# Shaping a nanobody against a DUF732 domain-containing protein

Target, a DUF732 domain-containing protein from Nocardiaceae: MTTVPPPAPLPPAPPAAGGIDSRSPDRIVADSGERGQRYLAALRVAGIPPTGMDAAEVLYAQGTCEALARGDARSSVLAEFDSVGTAYAQFLPMPADRIAEIYVSTAERTYC

Starting nanobody: EVQLVESGGGLVQAGGSLRLSCVASGIDISIYAMAWYRQPPGNERDWVATIAGLYRKYADSVKGRFTVSRDNAKNTLYLQMNSLEPEDTATYYCWDLENEIWGQGTLVTVSS

The site spans two helical stretches of the target, one carrying Ala56, Leu59 and Tyr60, the other Glu80, Ser83 and Val84, along with loops containing Asp21 and Met53. The nanobody meets it with three binding loops, CDR1, CDR2 and CDR3, and part of its framework. Numbering runs sequentially along each chain and follows no antibody scheme. All structures and binding changes here are computed predictions, not experimental observations.

## CDR1 and CDR2 against the helices

Trial 1 applies I31Y/G53W/Y55H/L97I to the starting design, and predicted binding is much weaker. Originally, binder Ile31 rests on target Met53 and Val84, and binder Tyr55 hydrogen-bonds to target Asp21. Binder Gly53 only grazes target Tyr60, and Leu97 in CDR3 is similarly peripheral. The variant has no reliable placement on the target. The new aromatic rings may crowd the helices, but the four mutations cannot be judged separately.

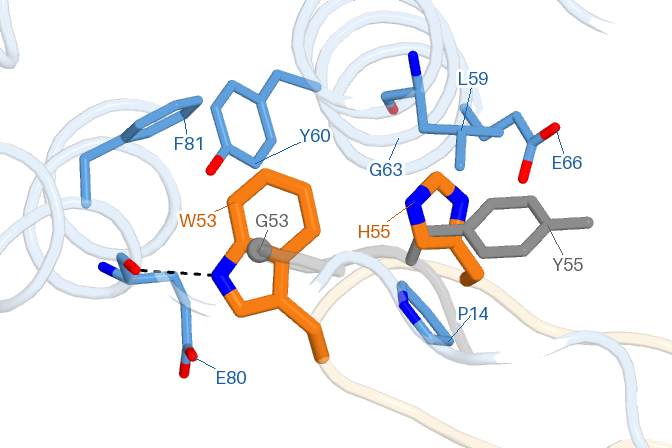
Y55H and G53W near target Leu59, Tyr60 and Glu80, with old side chains gray, new ones orange and target residues blue. Dashes in these pictures mark polar contacts in a single prediction; a bond that most other predictions lack is treated as absent in the text.

In trial 2, I31V/G53F is expected to hurt badly. Again the binding geometry is uncertain. Valine shortens the binder's reach toward target Val84, while phenylalanine puts a ring beside target Tyr60 where glycine had no side chain. Both trials are consistent with limited room at binder position 53, though both also alter position 31.

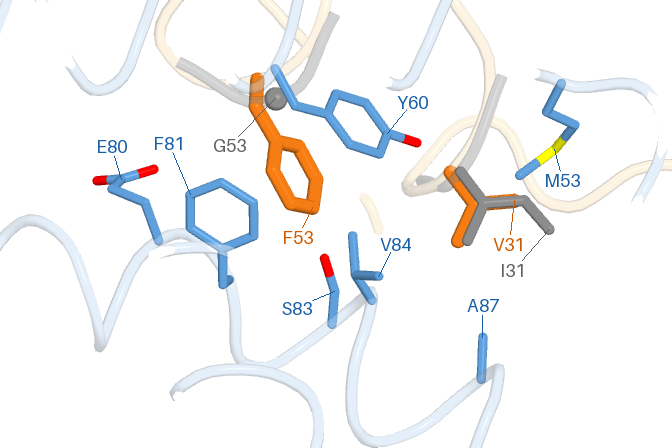
I31V and G53F near target Met53, Tyr60 and Val84.

Trial 3 makes I31N alone, and the modelled interaction gets far weaker. Binder Asn31 keeps the backbone hydrogen bond to target Tyr60 and still touches Val84, but loses Met53. A backbone bond needs no particular side chain, so the likely cost lies in placing a polar amide on a hydrophobic patch.

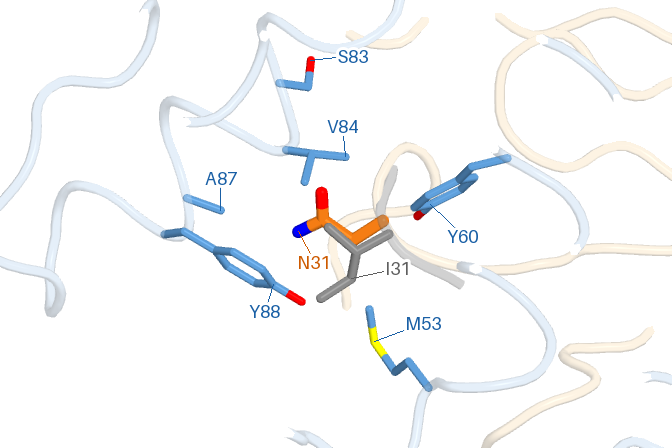
I31N among target Met53, Tyr60, Val84 and Tyr88.

Y32K, in trial 4, is predicted to be advantageous and gives a new best design so far. Binder Lys32 lies against target Met53 as the tyrosine did, something lysine's hydrocarbon stem allows. Elsewhere, binder Trp47 gains contact with target Ile20, and binder Glu98 gains a hydrogen bond to the backbone of target Ala55. The slimmer side chain may let the surfaces settle together differently.

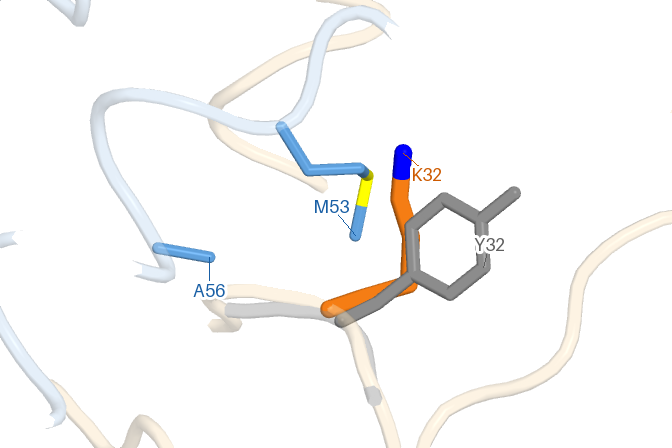
Y32K beside target Met53 and Ala56.

Trial 5 adds T50I/G53S, and predicted binding is stronger, so both mutations join Y32K in the best design so far. Binder Thr50 had only brushed target Asp21 and Leu59, whereas Ile50 sits against Asp21. Binder Ser53 turns glycine's marginal contact with target Tyr60 into packing and hydrogen-bonds to the backbone of target Glu80. Next door, binder Leu54 gains target Thr64 and Phe81. A small hydroxyl-bearing side chain seems to suit this spot, although either mutation could account for the gain.

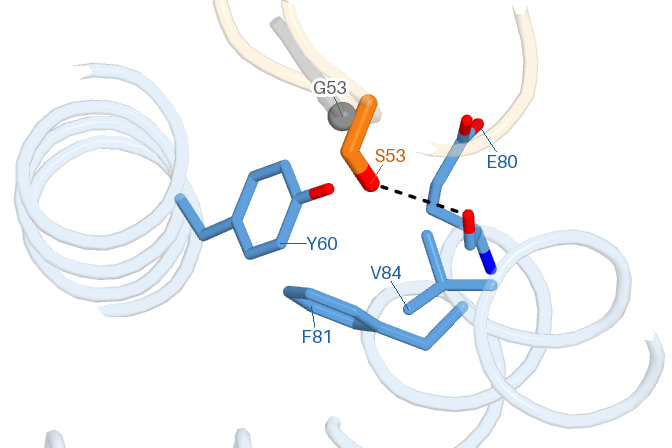
G53S beside target Tyr60, Glu80 and Phe81.

## Polar contacts and the helix surfaces

For trial 6, I31M/Y55F/K57R/E98D is predicted to be very damaging. No dependable complex emerges, although each swap looks conservative. Phenylalanine lacks the hydroxyl with which binder Tyr55 can bond to target Asp21. Arginine reshapes the partner in binder Lys57's salt bridge to target Glu66, and aspartate shortens binder Glu98's reach to the backbone of target Ala55 and Ala56. Methionine adds flexibility where binder Ile31 now meets target Val84 and Tyr88. Any of these could contribute.

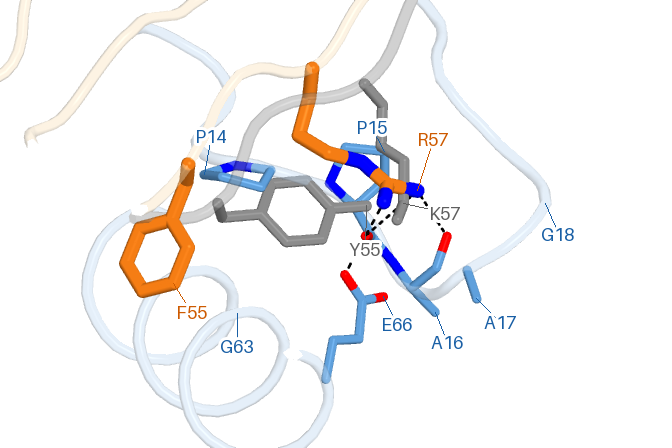
Y55F and K57R near target Gly63, Glu66 and the Pro14 to Gly18 stretch.

With S30H/A33Y in trial 7, the modelled interaction gets much weaker. Binder Ser30 had touched target Ser83, and binder Ala33 had rested on target Ala56. The variant's position is unresolved. Two alanines in contact suggest a close approach with little space for tyrosine, though the histidine may also matter.

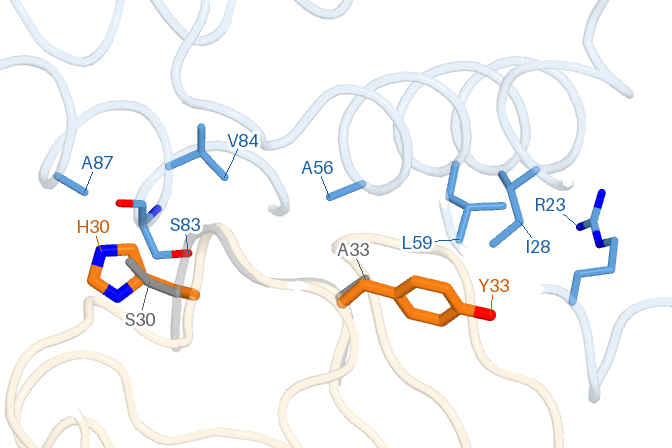
A33Y and S30H near target Ala56, Leu59 and Ser83.

Trial 8 combines I31L/A33T/L54G/E98Q, which is expected to hurt severely. The model cannot place this variant with confidence. Glycine removes the side chain that binder Leu54 lays across target Gly63, Thr64, Glu80 and Phe81, plausibly leaving a gap between the helices. The other mutations reshape binder residue 31, enlarge residue 33 and neutralize residue 98, so no single cause is established.

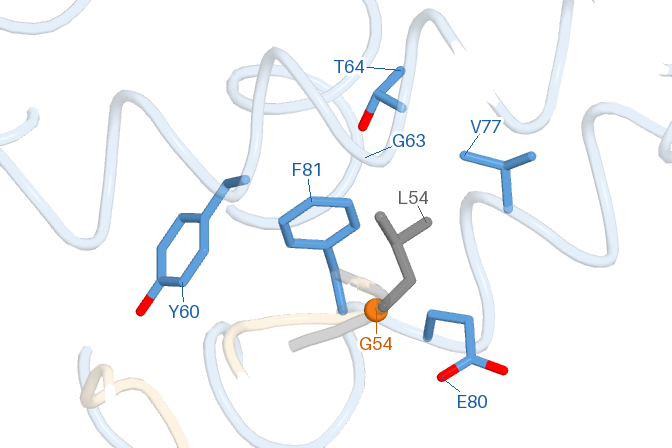
L54G, with the variant laid onto the earlier design's pose, among target Gly63, Thr64, Glu80 and Phe81.

## CDR1 beside target Ser83 and Val84

S30P is predicted to be tolerated in trial 9, with essentially no change, and the best design so far stays as it is. Binder Pro30 touches target Ser83 just as serine did, suggesting that the hydroxyl is dispensable. Binder Ser53 gains contact with target Phe81, while framework Arg45 loses target Leu10.

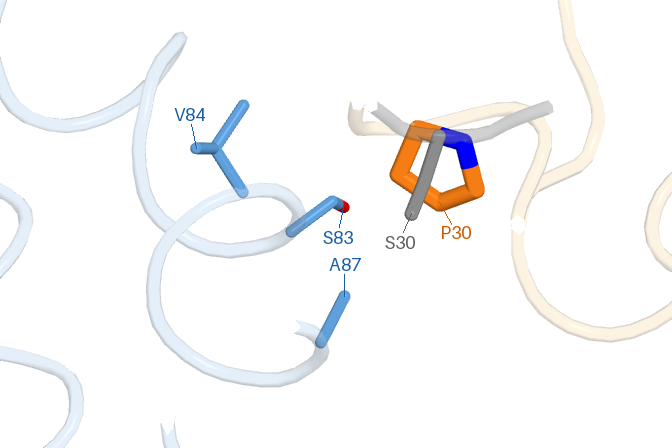
S30P beside target Ser83, Val84 and Ala87.

Trial 10 tries I29L/S30P/I31L/K32H, a set predicted to be helpful, and all four mutations are carried forward. Binder Leu31 keeps isoleucine's backbone bond to target Tyr60 and its contacts with Val84 and Tyr88, and also reaches Ala87. Binder Pro30 and His32 retain target Ser83 and Met53 respectively, while residue 29 has no lasting target contact before or after.

Elsewhere, binder Asp28 gains target Ala87, Trp95 gains target Pro11, and Trp102 bonds to the backbone of target Pro9. Binder Arg45, Lys57 and Leu97 lose packing against target Leu10, Asp21 and Pro25 respectively. Better hydrophobic coverage is a plausible explanation, but the credit belongs to the set. I31L also appeared in trial 8, a reminder that a combination's outcome says little about each member.

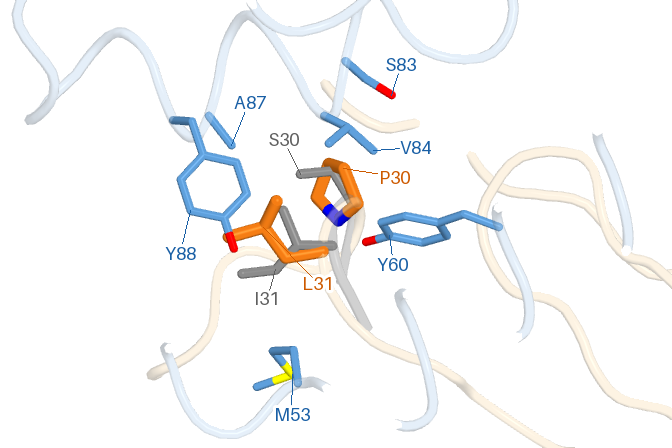
I31L and S30P near target Ser83, Val84, Ala87 and Tyr88.

## Around target Ala56 and Leu59

In trial 11, A33K alone makes predicted binding far weaker. Binder Ala33's contact with target Ala56 gives way to a complex with no trustworthy geometry. This isolates position 33: a long, charged side chain probably cannot fit where a methyl group sat. Limited space would also fit the tyrosine and threonine variants.

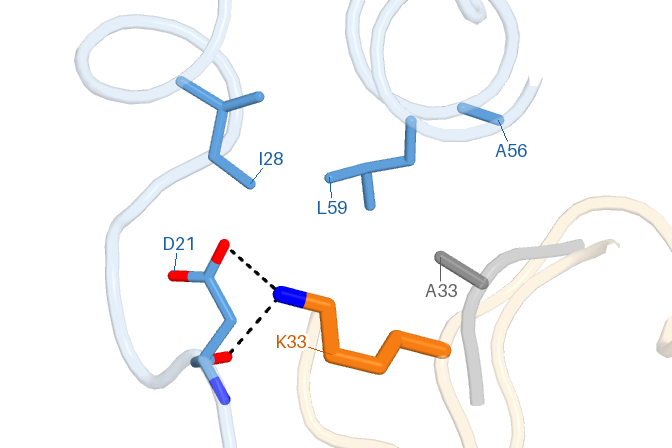
A33K near target Asp21, Ala56 and Leu59.

E98L is predicted to be harmful in trial 12. Binder Leu98 still lies against target Met53, but glutamate's hydrogen bonds to the backbone of target Ala55 and Ala56 disappear. Those residues begin a helix, where exposed backbone NH groups typically welcome a carboxylate, and leucine cannot accept such bonds. New contacts from binder Tyr37 to target Ser22 and binder Trp47 to target Ile20 evidently do not compensate.

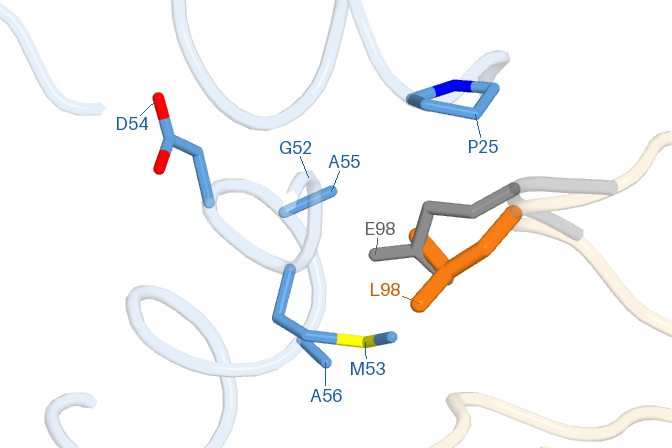
E98L beside target Met53, Ala55 and Ala56.

Trial 13 trims two side chains with I50V/A52G, and the modelled interaction gets substantially weaker. Binder Ile50 had packed against target Asp21, and binder Ala52 against target Leu59 and Tyr60. The variant finds no convincing placement. Each mutation removes just one carbon, but lost packing, or glycine's added flexibility, could loosen CDR2.

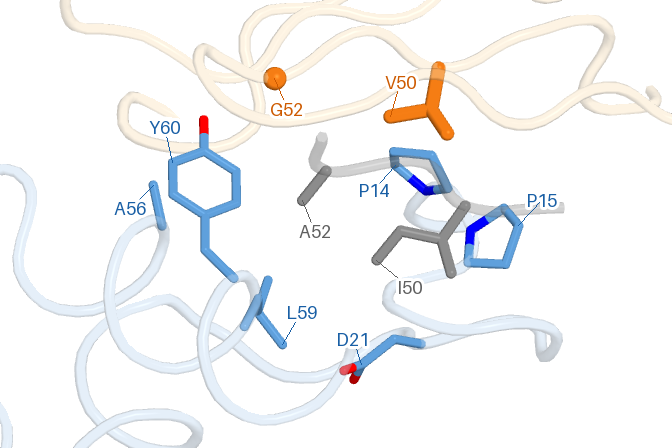
A52G and I50V near target Asp21, Leu59 and Tyr60.

R56G/E98D, in trial 14, is expected to hurt greatly. The arrangement of the complex is again uncertain. Glycine cannot replace binder Arg56's salt bridge to target Glu80. Aspartate keeps binder Glu98's charge but may fall short of the backbone of target Ala55 and Ala56. Both variants containing E98D fare poorly, yet neither isolates it.

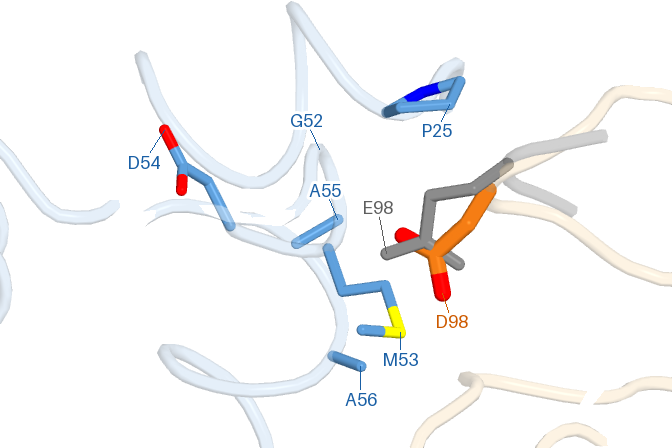
E98D near target Met53, Ala55 and Ala56.

Trial 15 introduces P30I/A33H, which is predicted to be highly damaging. Binder Pro30 had contacted target Ser83 and binder Ala33 target Ala56, but the new contacts cannot be read reliably. Histidine fits the pattern of poor results whenever residue 33 grows, although replacing proline could also disturb the loop.

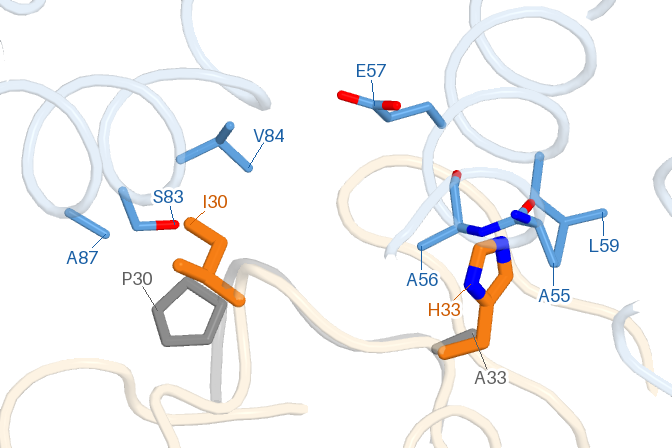
A33H and P30I, with the variant laid onto the earlier design's pose, near target Ala56, Leu59 and Ser83.

With A52T/Y55D in trial 16, predicted binding is much weaker. The model settles on no clear binding mode. Threonine adds a polar branch where binder Ala52 meets target Leu59 and Tyr60. Aspartate removes binder Tyr55's ring from target Leu59, Gln62 and Gly63, and may repel target Asp21, the tyrosine's hydrogen-bond partner. Either change could be responsible.

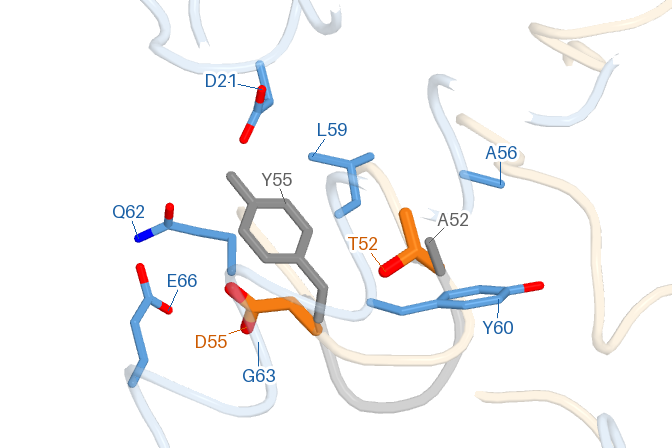
Y55D and A52T, with the variant laid onto the earlier design's pose, near target Asp21, Leu59, Tyr60 and Gln62.

## The whole interface

The best design overall comes from trial 10 and differs from the start by I29L/S30P/I31L/Y32H/T50I/G53S. Its predicted binding is far stronger than the starting nanobody's, and its interface is modelled with confidence.

Final nanobody: EVQLVESGGGLVQAGGSLRLSCVASGIDLPLHAMAWYRQPPGNERDWVAIIASLYRKYADSVKGRFTVSRDNAKNTLYLQMNSLEPEDTATYYCWDLENEIWGQGTLVTVSS

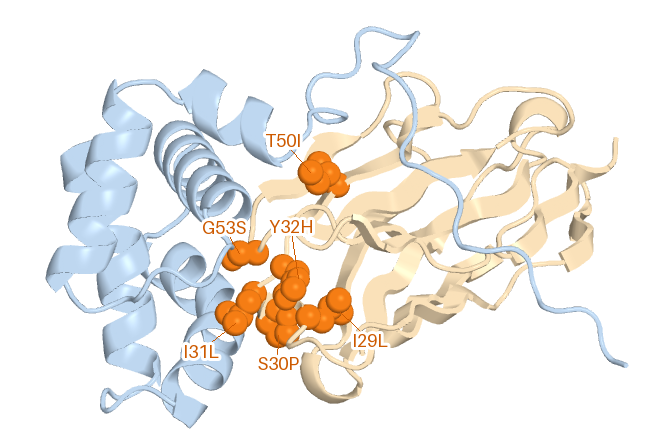
The whole final complex, with the target pale blue, the binder pale orange and side chains that differ from the start as orange spheres.

The predictions favor an aliphatic side chain, leucine or isoleucine, at binder position 31 against target Val84 and Tyr88, alanine at 33 against target Ala56, and glutamate at 98 to bond with the backbone of target Ala55 and Ala56. Single mutations support these choices most directly. Position 30 accepts serine or proline, and lysine or histidine at 32 can cover target Met53.

In CDR2, where the evidence comes from combined mutations, the predictions favor small Ala52 and Ser53 against target Tyr60, hydrophobic Leu54 between the helices, and Ile50 and Tyr55 at target Asp21. They also favor keeping binder Arg56 and Lys57 opposite target Glu80 and Glu66. They argue against a polar residue at binder position 31, extra bulk at 33, aromatic rings at 53, and sacrificing the hydrogen bonds at 55 and 98.